The target, the LPS export ABC transporter periplasmic protein LptC from Chitinophagaceae, poses a mixed chemical problem. Its site offers β-strand edges whose backbone amides need hydrogen-bond partners, while hydrophobic side chains lie among charged and polar ones. A binder has to satisfy both kinds of surface at once.

Target sequence: MKKILYLCFILFLFSCENDMQVVNALSIKKIGVEEGKYIESYMSTAGKVKAKLTAPYMLRSQYDSAKVEFTKTLNVQFYDSSLKPESFLFAKYGRYLEFENTVLLKDSVVVYNIQKDTLWCNELIWDQNKGSFFTDKPVVISQDNGSIRQKIFARGMQSDQAFKNVSLFKIGSIYNNNANSFIILKDSSDF

Starting 65-residue minibinder: MREVSVAVPNPNDPDGVVYLNGYIERDRDGRLTAAVDGIPADDDNLKFSAKDVSEAMLEVAEAAA

A model of the two together, with the target as the first chain:
Amino acid sequence: MKKILYLCFILFLFSCENDMQVVNALSIKKIGVEEGKYIESYMSTAGKVKAKLTAPYMLRSQYDSAKVEFTKTLNVQFYDSSLKPESFLFAKYGRYLEFENTVLLKDSVVVYNIQKDTLWCNELIWDQNKGSFFTDKPVVISQDNGSIRQKIFARGMQSDQAFKNVSLFKIGSIYNNNANSFIILKDSSDF
Amino acid sequence: MREVSVAVPNPNDPDGVVYLNGYIERDRDGRLTAAVDGIPADDDNLKFSAKDVSEAMLEVAEAAA
């Protein structure tokens, strides 16, 4: 009898975690608008998880190109072939367009790896079909090997999804109309 | 602050080099900091590998230490 009670308790725990997103989506309060809290979403290719997105808040619209918005921050973990996180992304805002399979990331976009190599920009486009990232906006790359701190100022970048092959378009802060937005990075402990 | 020239492989010419403008200084903790704030690259066909830029800059910074 106690073992049956424990089994029922375990089932309640699993059901609660699995249904947070679905319950919010099924609980439509307004026609064509859905809210979600504590979102956890996985991107997989050929049955392998490639990324995990988490966000505290989500808005979904059916009338605006199947738009999904993350208006209160989001985080993404990108996995290597061994399913270990290899890079991490943060943004204050994300907009996913379901029909295009693209994510617009805005406002304090930060990408970093386990070595703390860091990329900063204010706007980044994630094309999930190509598995790539692109921006035509200012970018700062920062690296710290313990004895030497490095920064690269550029405008425009493209990268694979793992951020292993990063191409920079225009090297130089003179192409950066938002040079003041990088002053915060210069005033940090890194500079 | 010390201005330096950073020689980076030309992405469109395997035998070529592009010289970028860099800066080296010691911060308040005595650590060497380096930044690449390049030349005006008016050619939109020049797509630099961030790895090539970083490796070239590290070589210059190490030589200055």
């Amino acid at each position: 009898m106690k073992k049956i009670l424990y089994l029922c308790f375990i089932l309640f725990l699993f059901s609660c975690e699995n249904d947070m997103q679905v319950v919010n989506a099924l609980s439509i309060k307004k026609i064509g608008v859905e809210e979600g809290k504590y979102i956890e979403s996985y991107m997989s290719t050929a049955g392998k998880v490639k990324a995990k997105l988490t966000a505290p808040y989500m808005l979904r619209s059916q009338y605006d190109s199947a738009k999904v918005e993350f208006t209160k921050t989001l985080n993404v973990q990108f996995y290597d072939s061994s399913l270990k996180p290899e890079s991490f992304l943060f943004a204050k805002y994300g907009r996913y367009l379901e029909f295009e399979n693209t994510v617009l990331l805005k406002d304090s976009v930060v990408v970093y790896n386990i070595q703390k190599d860091t990329l900063w920009c204010n706007e980044l486009i994630w094309d999930q079909n190509k598995g790539s990232f692109f921006t035509d906006k200012p970018v700062v790359i920062s690296q710290d090997n313990g004895s030497i701190r490095q920064k690269i100022f550029a405008r425009g970048m493209q990268s694979d999804q793992a951020f292993k092959n990063v191409s920079l378009f225009k090297i130089g802060s003179i192409y950066n109309n938002n040079a003041n937005s990088f002053i915060i990075l210069k005033d940090s402990s890194d500079f | 602050m010390r201005e330096v020239s950073v020689a980076v492989p030309n992405p469109n010419d395997p035998d070529g080099v592009v010289y970028l403008n860099g800066y080296i200084e010691r911060d308040r903790d005595g650590r060497l900091t380096a930044a690449v704030d390049g030349i005006p690259a008016d050619d939109d066909n020049l797509k630099f590998s961030a790895k090539d830029v970083s490796e070239a800059m590290l070589e210059v910074a190490e030589a200055a230490a």

All structures and outcomes here are predictions, with no experimental affinity data behind them. Residues numbered up to 65 belong to the binder, and those above 140 to the target.

In the starting model, the binder's third strand pairs with the target from Arg149 to Phe153. A binder loop runs along target Leu168 to Lys170, and the helix after it rests on Ile148, Gln150 and Ile152. This design is the first lead, and each mutant is built on and compared with the current lead.

## Mutant 1

The substitutions are valine 36 to alanine, isoleucine 39 to valine and valine 53 to aspartate. Val36 forms backbone hydrogen bonds with target Lys151 and Phe153, loop residue Ile39 grazes Ile171, and Val53 in the helix packs against Ile152.

The mutant comes out far behind in the prediction, with no reliable binding mode. Burying a carboxylate against Ile152 is a plausible cause, though the two truncations may also contribute.

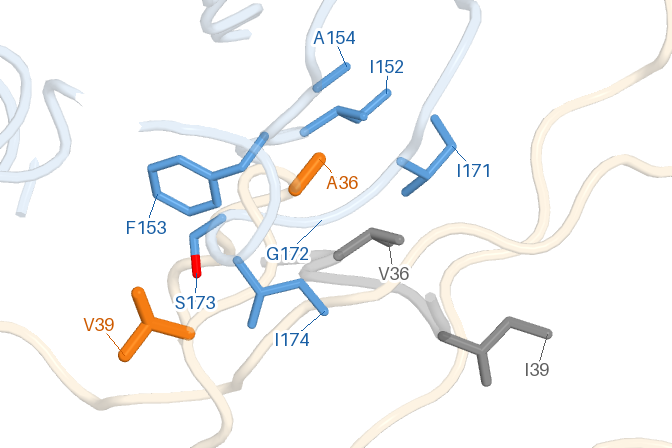
Valine 36 to alanine and isoleucine 39 to valine near Ile152, Phe153 and Ile171, with old side chains gray, new ones orange and target residues blue. Each close-up shows one of several predicted models, with close polar atoms joined by dashes; a bond that most other predictions lack is treated as absent in the text.

## Mutant 2

Aspartate 37 to glutamate is combined with leucine 58 to arginine. Asp37, in the third strand, lies against target Phe153 and hydrogen-bonds to Ser173; helical Leu58 contacts Ile148.

The pair is predicted to be neutral. Glu37 keeps a hydrogen bond to Ser173 but leaves Phe153, while Arg58 trades Ile148 for a backbone-mediated hydrogen bond with Gln150. Gains and losses may cancel, and the lead stays.

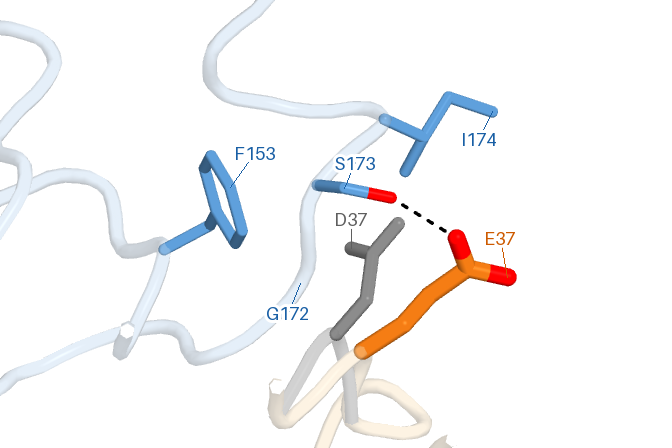
Aspartate 37 to glutamate beside target Phe153 and Ser173.

## Mutant 3

The substitution is leucine 32 to tyrosine, at a strand position whose backbone pairs with target Arg149.

The modelled interaction is essentially unchanged. Tyr32 keeps that pairing, adds a backbone bond to Ser147 and packs on Ile148. The ring evidently fits, but the extra contacts bring no clear advantage, and leucine is retained.

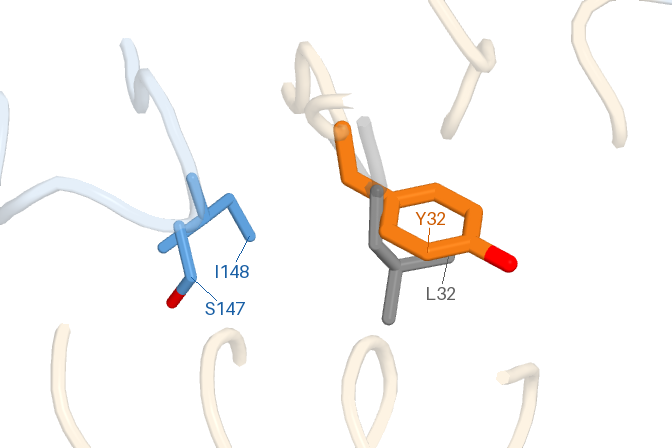
Leucine 32 to tyrosine with target Ser147 and Ile148.

## Mutant 4

Next comes arginine 31 to tyrosine. Arg31 forms a salt bridge with target Asp144 and hydrogen-bonds to the Gly146 backbone, but also lies against the like-charged Arg149.

This mutant comes out level with the current lead in the prediction and does not replace it. Tyr31 rests on Gly146, Ser147 and Arg149. Relief of charge repulsion may offset the lost salt bridge.

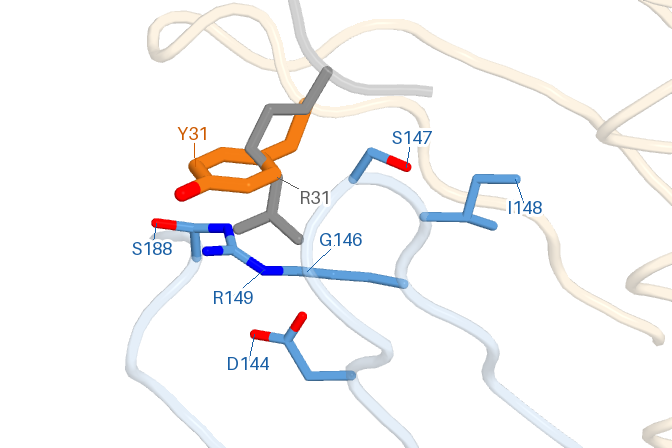
Arginine 31 to tyrosine among target Asp144, Gly146, Ser147 and Arg149.

## Mutant 5

This mutant carries methionine 1 to proline, arginine 31 to valine and lysine 47 to proline. Met1 has no persistent target contact, Arg31 sits between target Asp144 and Arg149, and loop residue Lys47 packs on Phe169.

The combination is predicted to stabilize the complex and becomes the current lead. Pro1 stays clear of the target, Val31 only brushes Ser147 and Arg149, and Pro47 lightly touches Ser167 and Leu168. Removing two positive charges from a site containing Arg149 and Lys170 may help, as may valine's preference for strands, but no single substitution can be credited.

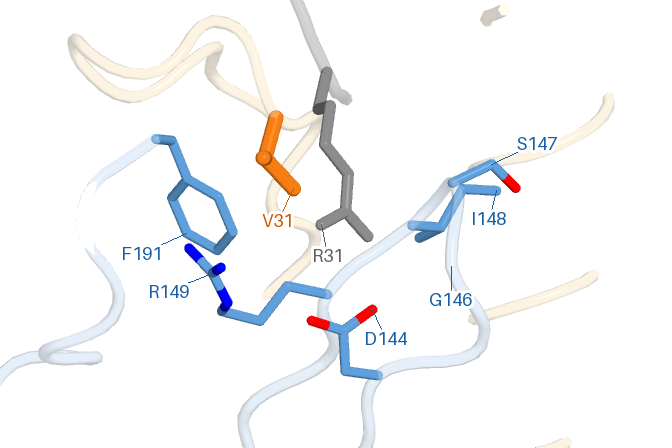
Arginine 31 to valine near target Asp144, Ser147 and Arg149.

## Mutant 6

Alanine 35 to asparagine alters the middle of the pairing strand, where the methyl group rests against target Lys151.

The substitution is predicted to be strongly deleterious, and the model cannot place the binder with confidence. Asparagine is a poor strand former whose amide can compete for backbone hydrogen bonds, which may disturb the pairing.

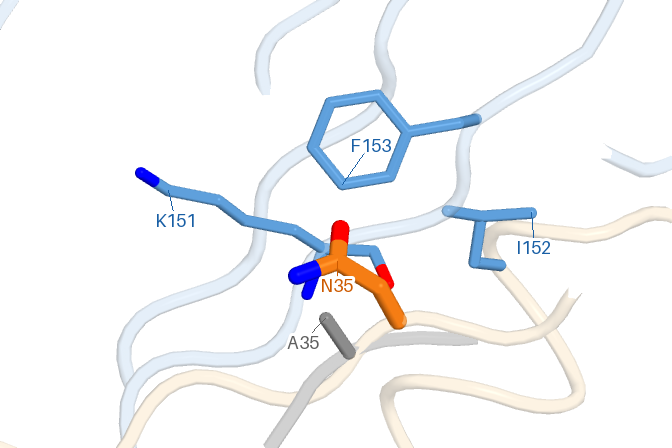
Alanine 35 to asparagine opposite target Lys151, Ile152 and Phe153.

## Mutant 7

Threonine 33 to phenylalanine changes the same face of the strand. In the current lead, Thr33 also packs on target Lys151.

The modelled interaction gets much weaker, and no dependable pose emerges. A rigid ring may be hard to accommodate beside the long side chains of Arg149 and Lys151.

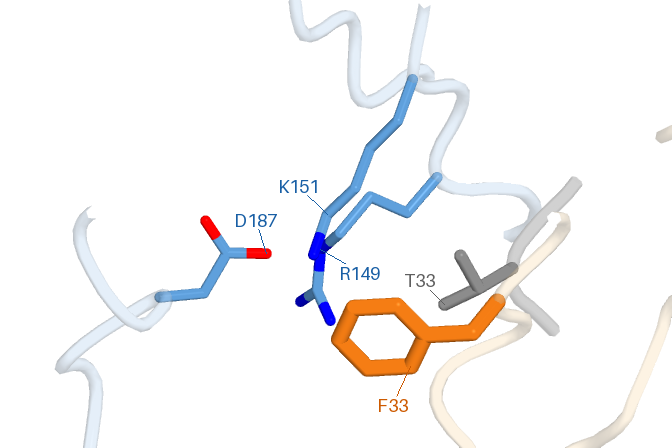
Threonine 33 to phenylalanine beside target Arg149 and Lys151.

## Mutant 8

On the strand's other face, the substitution is alanine 34 to leucine. The Ala34 backbone hydrogen-bonds to target Arg149 and Lys151.

The mutant comes out ahead in the prediction and takes over as the lead. Leu34 keeps both bonds without adding a target contact, and binder Leu58 loses its packing on Gln150, so the contacts do not explain the gain. A larger aliphatic group may support the strand by filling space within the binder.

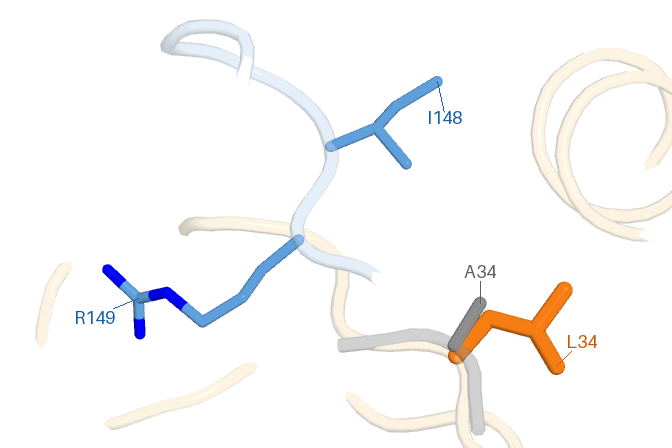
Alanine 34 to leucine near target Ile148 and Arg149.

## Mutant 9

Valine 31 to tyrosine and threonine 33 to phenylalanine accompany alanine 50 to valine. Val31 and Thr33 skim the target around Arg149. Ala50, in the helix, pairs with the backbone of Val166 and packs on Val166 and Leu168.

Together they are predicted to destabilize the complex severely. The binder shifts: Tyr31 reaches Gln150 and Lys151, Phe33 reaches Phe153 and Ile174, and Val50 adds Ile141 to its contacts. Binder Leu34 loses both backbone bonds, suggesting that new packing cannot repay the loss of strand register.

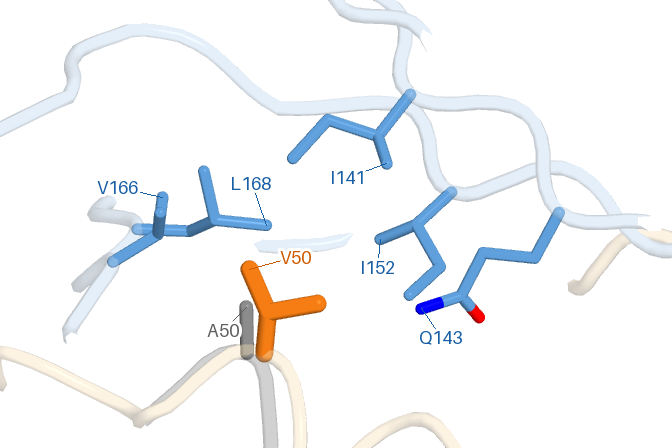
Alanine 50 to valine among target Ile141, Val166 and Leu168.

## Mutant 10

The substitutions are tyrosine 19 to arginine, threonine 33 to phenylalanine and aspartate 37 to valine. Tyr19, in the second strand, makes no lasting target contact, and Thr33 grazes Arg149. Asp37 packs on Phe153 and shares a backbone hydrogen bond with Ser173.

In the prediction this mutant falls far behind, without a credible pose. Phe33 could be sufficient cause, given mutant 7, so little is learned about the other two.

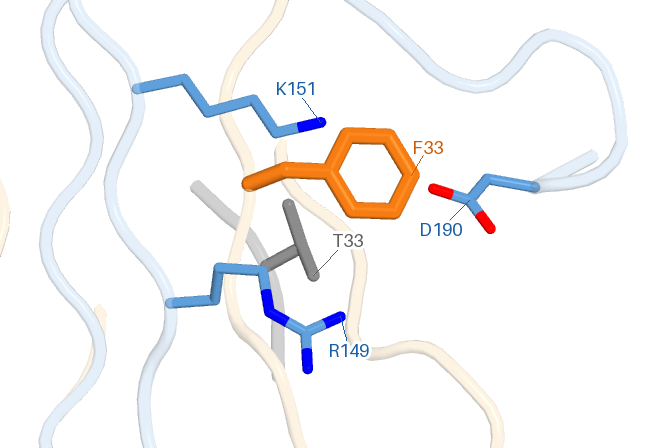
Threonine 33 to phenylalanine near target Arg149, Lys151 and Asp190.

## Mutant 11

Valine 31 to tyrosine is paired with alanine 35 to asparagine. Both old residues touch the target lightly, Val31 at Ser147 to Arg149 and Ala35 at Lys151 and Phe153.

A large destabilization is predicted, and the binder's placement is uncertain. Asn35 is the likelier culprit, since it was deleterious alone whereas Tyr31 was tolerated in the starting design.

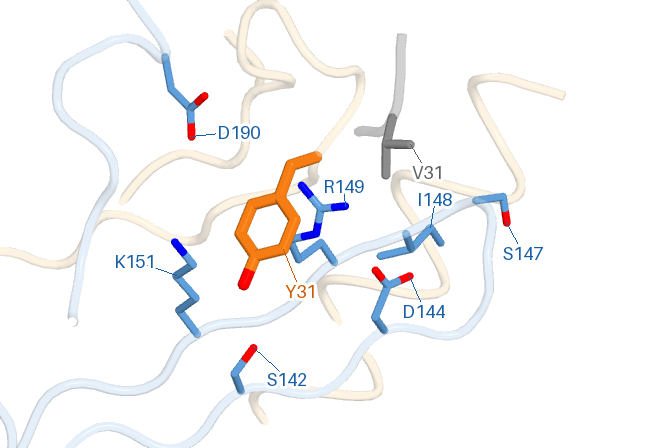
Valine 31 to tyrosine near target Ser147, Ile148 and Arg149.

## Mutant 12

Here tyrosine 23 to aspartate joins methionine 57 to tyrosine. Tyr23, in the second strand, has no regular contact with the target, while Met57 extends from the helix onto Gln150 and Ile152.

The pair is predicted to be highly deleterious and yields no trustworthy complex. A stiff ring may not fit where flexible methionine does, or aspartate may weaken the binder's own sheet; the two cannot be separated.

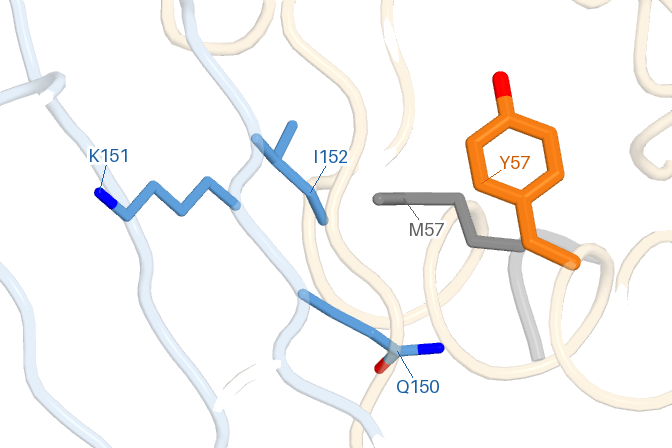
Methionine 57 to tyrosine against target Gln150, Lys151 and Ile152.

## Mutant 13

Threonine 33 to phenylalanine is now made alone in the Leu34 lead, where Thr33 only just reaches target Arg149.

The modelled interaction gets weaker. The binder moves, with Phe33 packing on target Ile184 and Leu34 pairing with Ile183. Binder Leu32 loses its backbone bond to Arg149, and Leu20 leaves Ile171. The ring again appears ill suited to the original pairing, even though threonine makes little contact there.

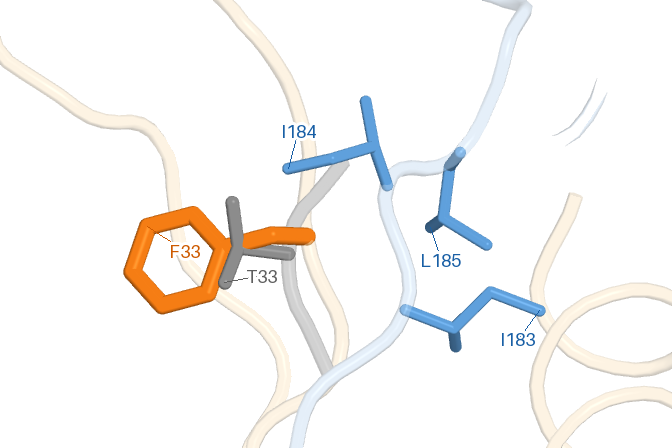
Threonine 33 to phenylalanine with target Ile183, Ile184 and Leu185.

## Mutant 14

Leucine 34 to isoleucine comes with proline 47 to aspartate. Leu34 makes backbone bonds to target Arg149 and Lys151, and Pro47 brushes Ser167 to Phe169.

The pair is predicted to be beneficial and forms the new lead. Ile34 keeps both bonds and packs on Gln150, while binder Ala35 and Leu58 settle against Lys151 and Gln150, respectively. Asp47 makes only light contact with Leu168 and Phe169. A β-branched residue may steady the strand, and an acid may suit this basic neighbourhood, but neither substitution is isolated.

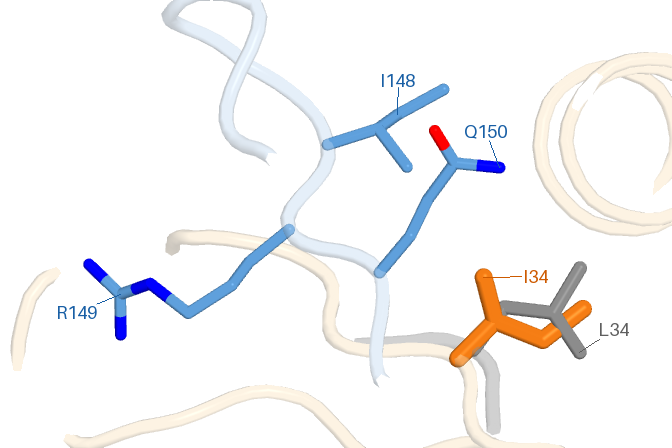
Leucine 34 to isoleucine beside target Ile148, Arg149 and Gln150.

## Mutant 15

Valine 31 to tyrosine and alanine 35 to asparagine are made in the Ile34 lead, where Val31 packs on target Arg149 and Ala35 on Lys151.

The mutant comes out behind in the prediction. Tyr31 covers Gly146, Ser147 and Arg149, but Asn35 merely grazes Lys151 and Phe153, and binder Asp37 loses its backbone bond to Ser173. This is consistent with asparagine loosening that end of the strand.

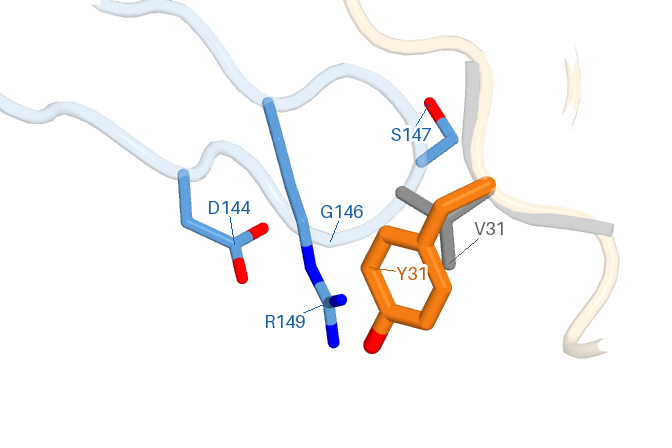
Valine 31 to tyrosine near target Gly146, Ser147 and Arg149.

## Mutant 16

Aspartate 47 to proline is combined with alanine 50 to valine. Asp47 lightly touches target Leu168 and Phe169; Ala50 bonds to the Val166 backbone and nestles against Val166 and Leu168.

The modelled interaction becomes far weaker, with no well-defined pose. Earlier leads accommodated Pro47, so suspicion falls on Val50, which is bulkier than alanine and less suited to a helix.

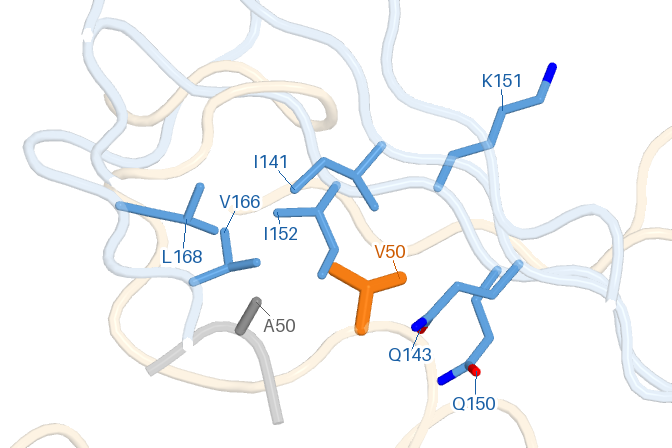
Alanine 50 to valine near target Ile141, Ile152, Val166 and Leu168.

## Mutant 17

This mutant has valine 31 to tyrosine, threonine 33 to phenylalanine and aspartate 47 to proline. Val31 packs on target Arg149, Thr33 skims it, and Asp47 brushes Leu168 and Phe169.

The set is predicted to destabilize the complex greatly. The binder adopts a different pose, with Tyr31 on Ile184 to Lys186, Phe33 on Phe182 and Ile184, and Pro47 on Phe169. The resemblance to mutant 13 points to Phe33 as a likely cause.

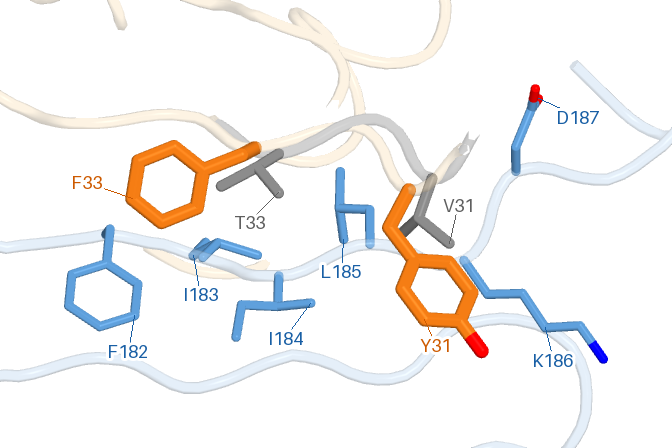
Valine 31 to tyrosine and threonine 33 to phenylalanine along target Phe182 to Lys186.

## What the site asks of a binder

The best design is mutant 14, which comes out far ahead of the start in the prediction and has a confidently modelled interface. It differs from the start at Pro1, Val31, Ile34 and Asp47.

Final sequence: PREVSVAVPNPNDPDGVVYLNGYIERDRDGVLTIAVDGIPADDDNLDFSAKDVSEAMLEVAEAAA

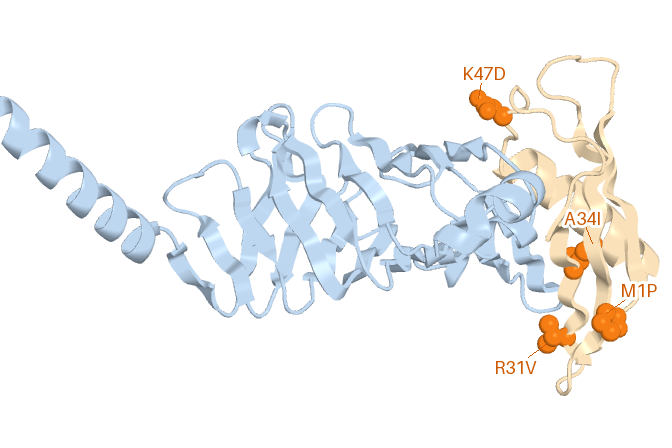
The final complex, with the target pale blue, the binder pale orange and side chains that differ from the start as orange spheres.

The predictions favor intact backbone pairing above added side-chain contacts. Binder residues 32, 34 and 36 pair with the target from Ser147 to Phe153, residue 37 with Ser173, and residues 48 and 50 with Leu168 and Val166. Position 34 does best with a large aliphatic side chain, and positions 33 and 35 with their small threonine and alanine. Positions 31 and 32 are more permissive, and the salt bridge to Asp144 appears dispensable.

Around the strand, the favored design keeps binder Leu20 and Phe48 on target Ile171, a small Ala50 against Val166 and Leu168, Val53 and Met57 on Ile152, and Leu58 and Ala61 on Ile148. Polar Ser54 hydrogen-bonds to Gln143 and Gln150.

The predictions argue most clearly against phenylalanine at 33 and asparagine at 35. Valine at 50, aspartate at 53 and tyrosine at 57 also warrant caution, though each appears only alongside other substitutions.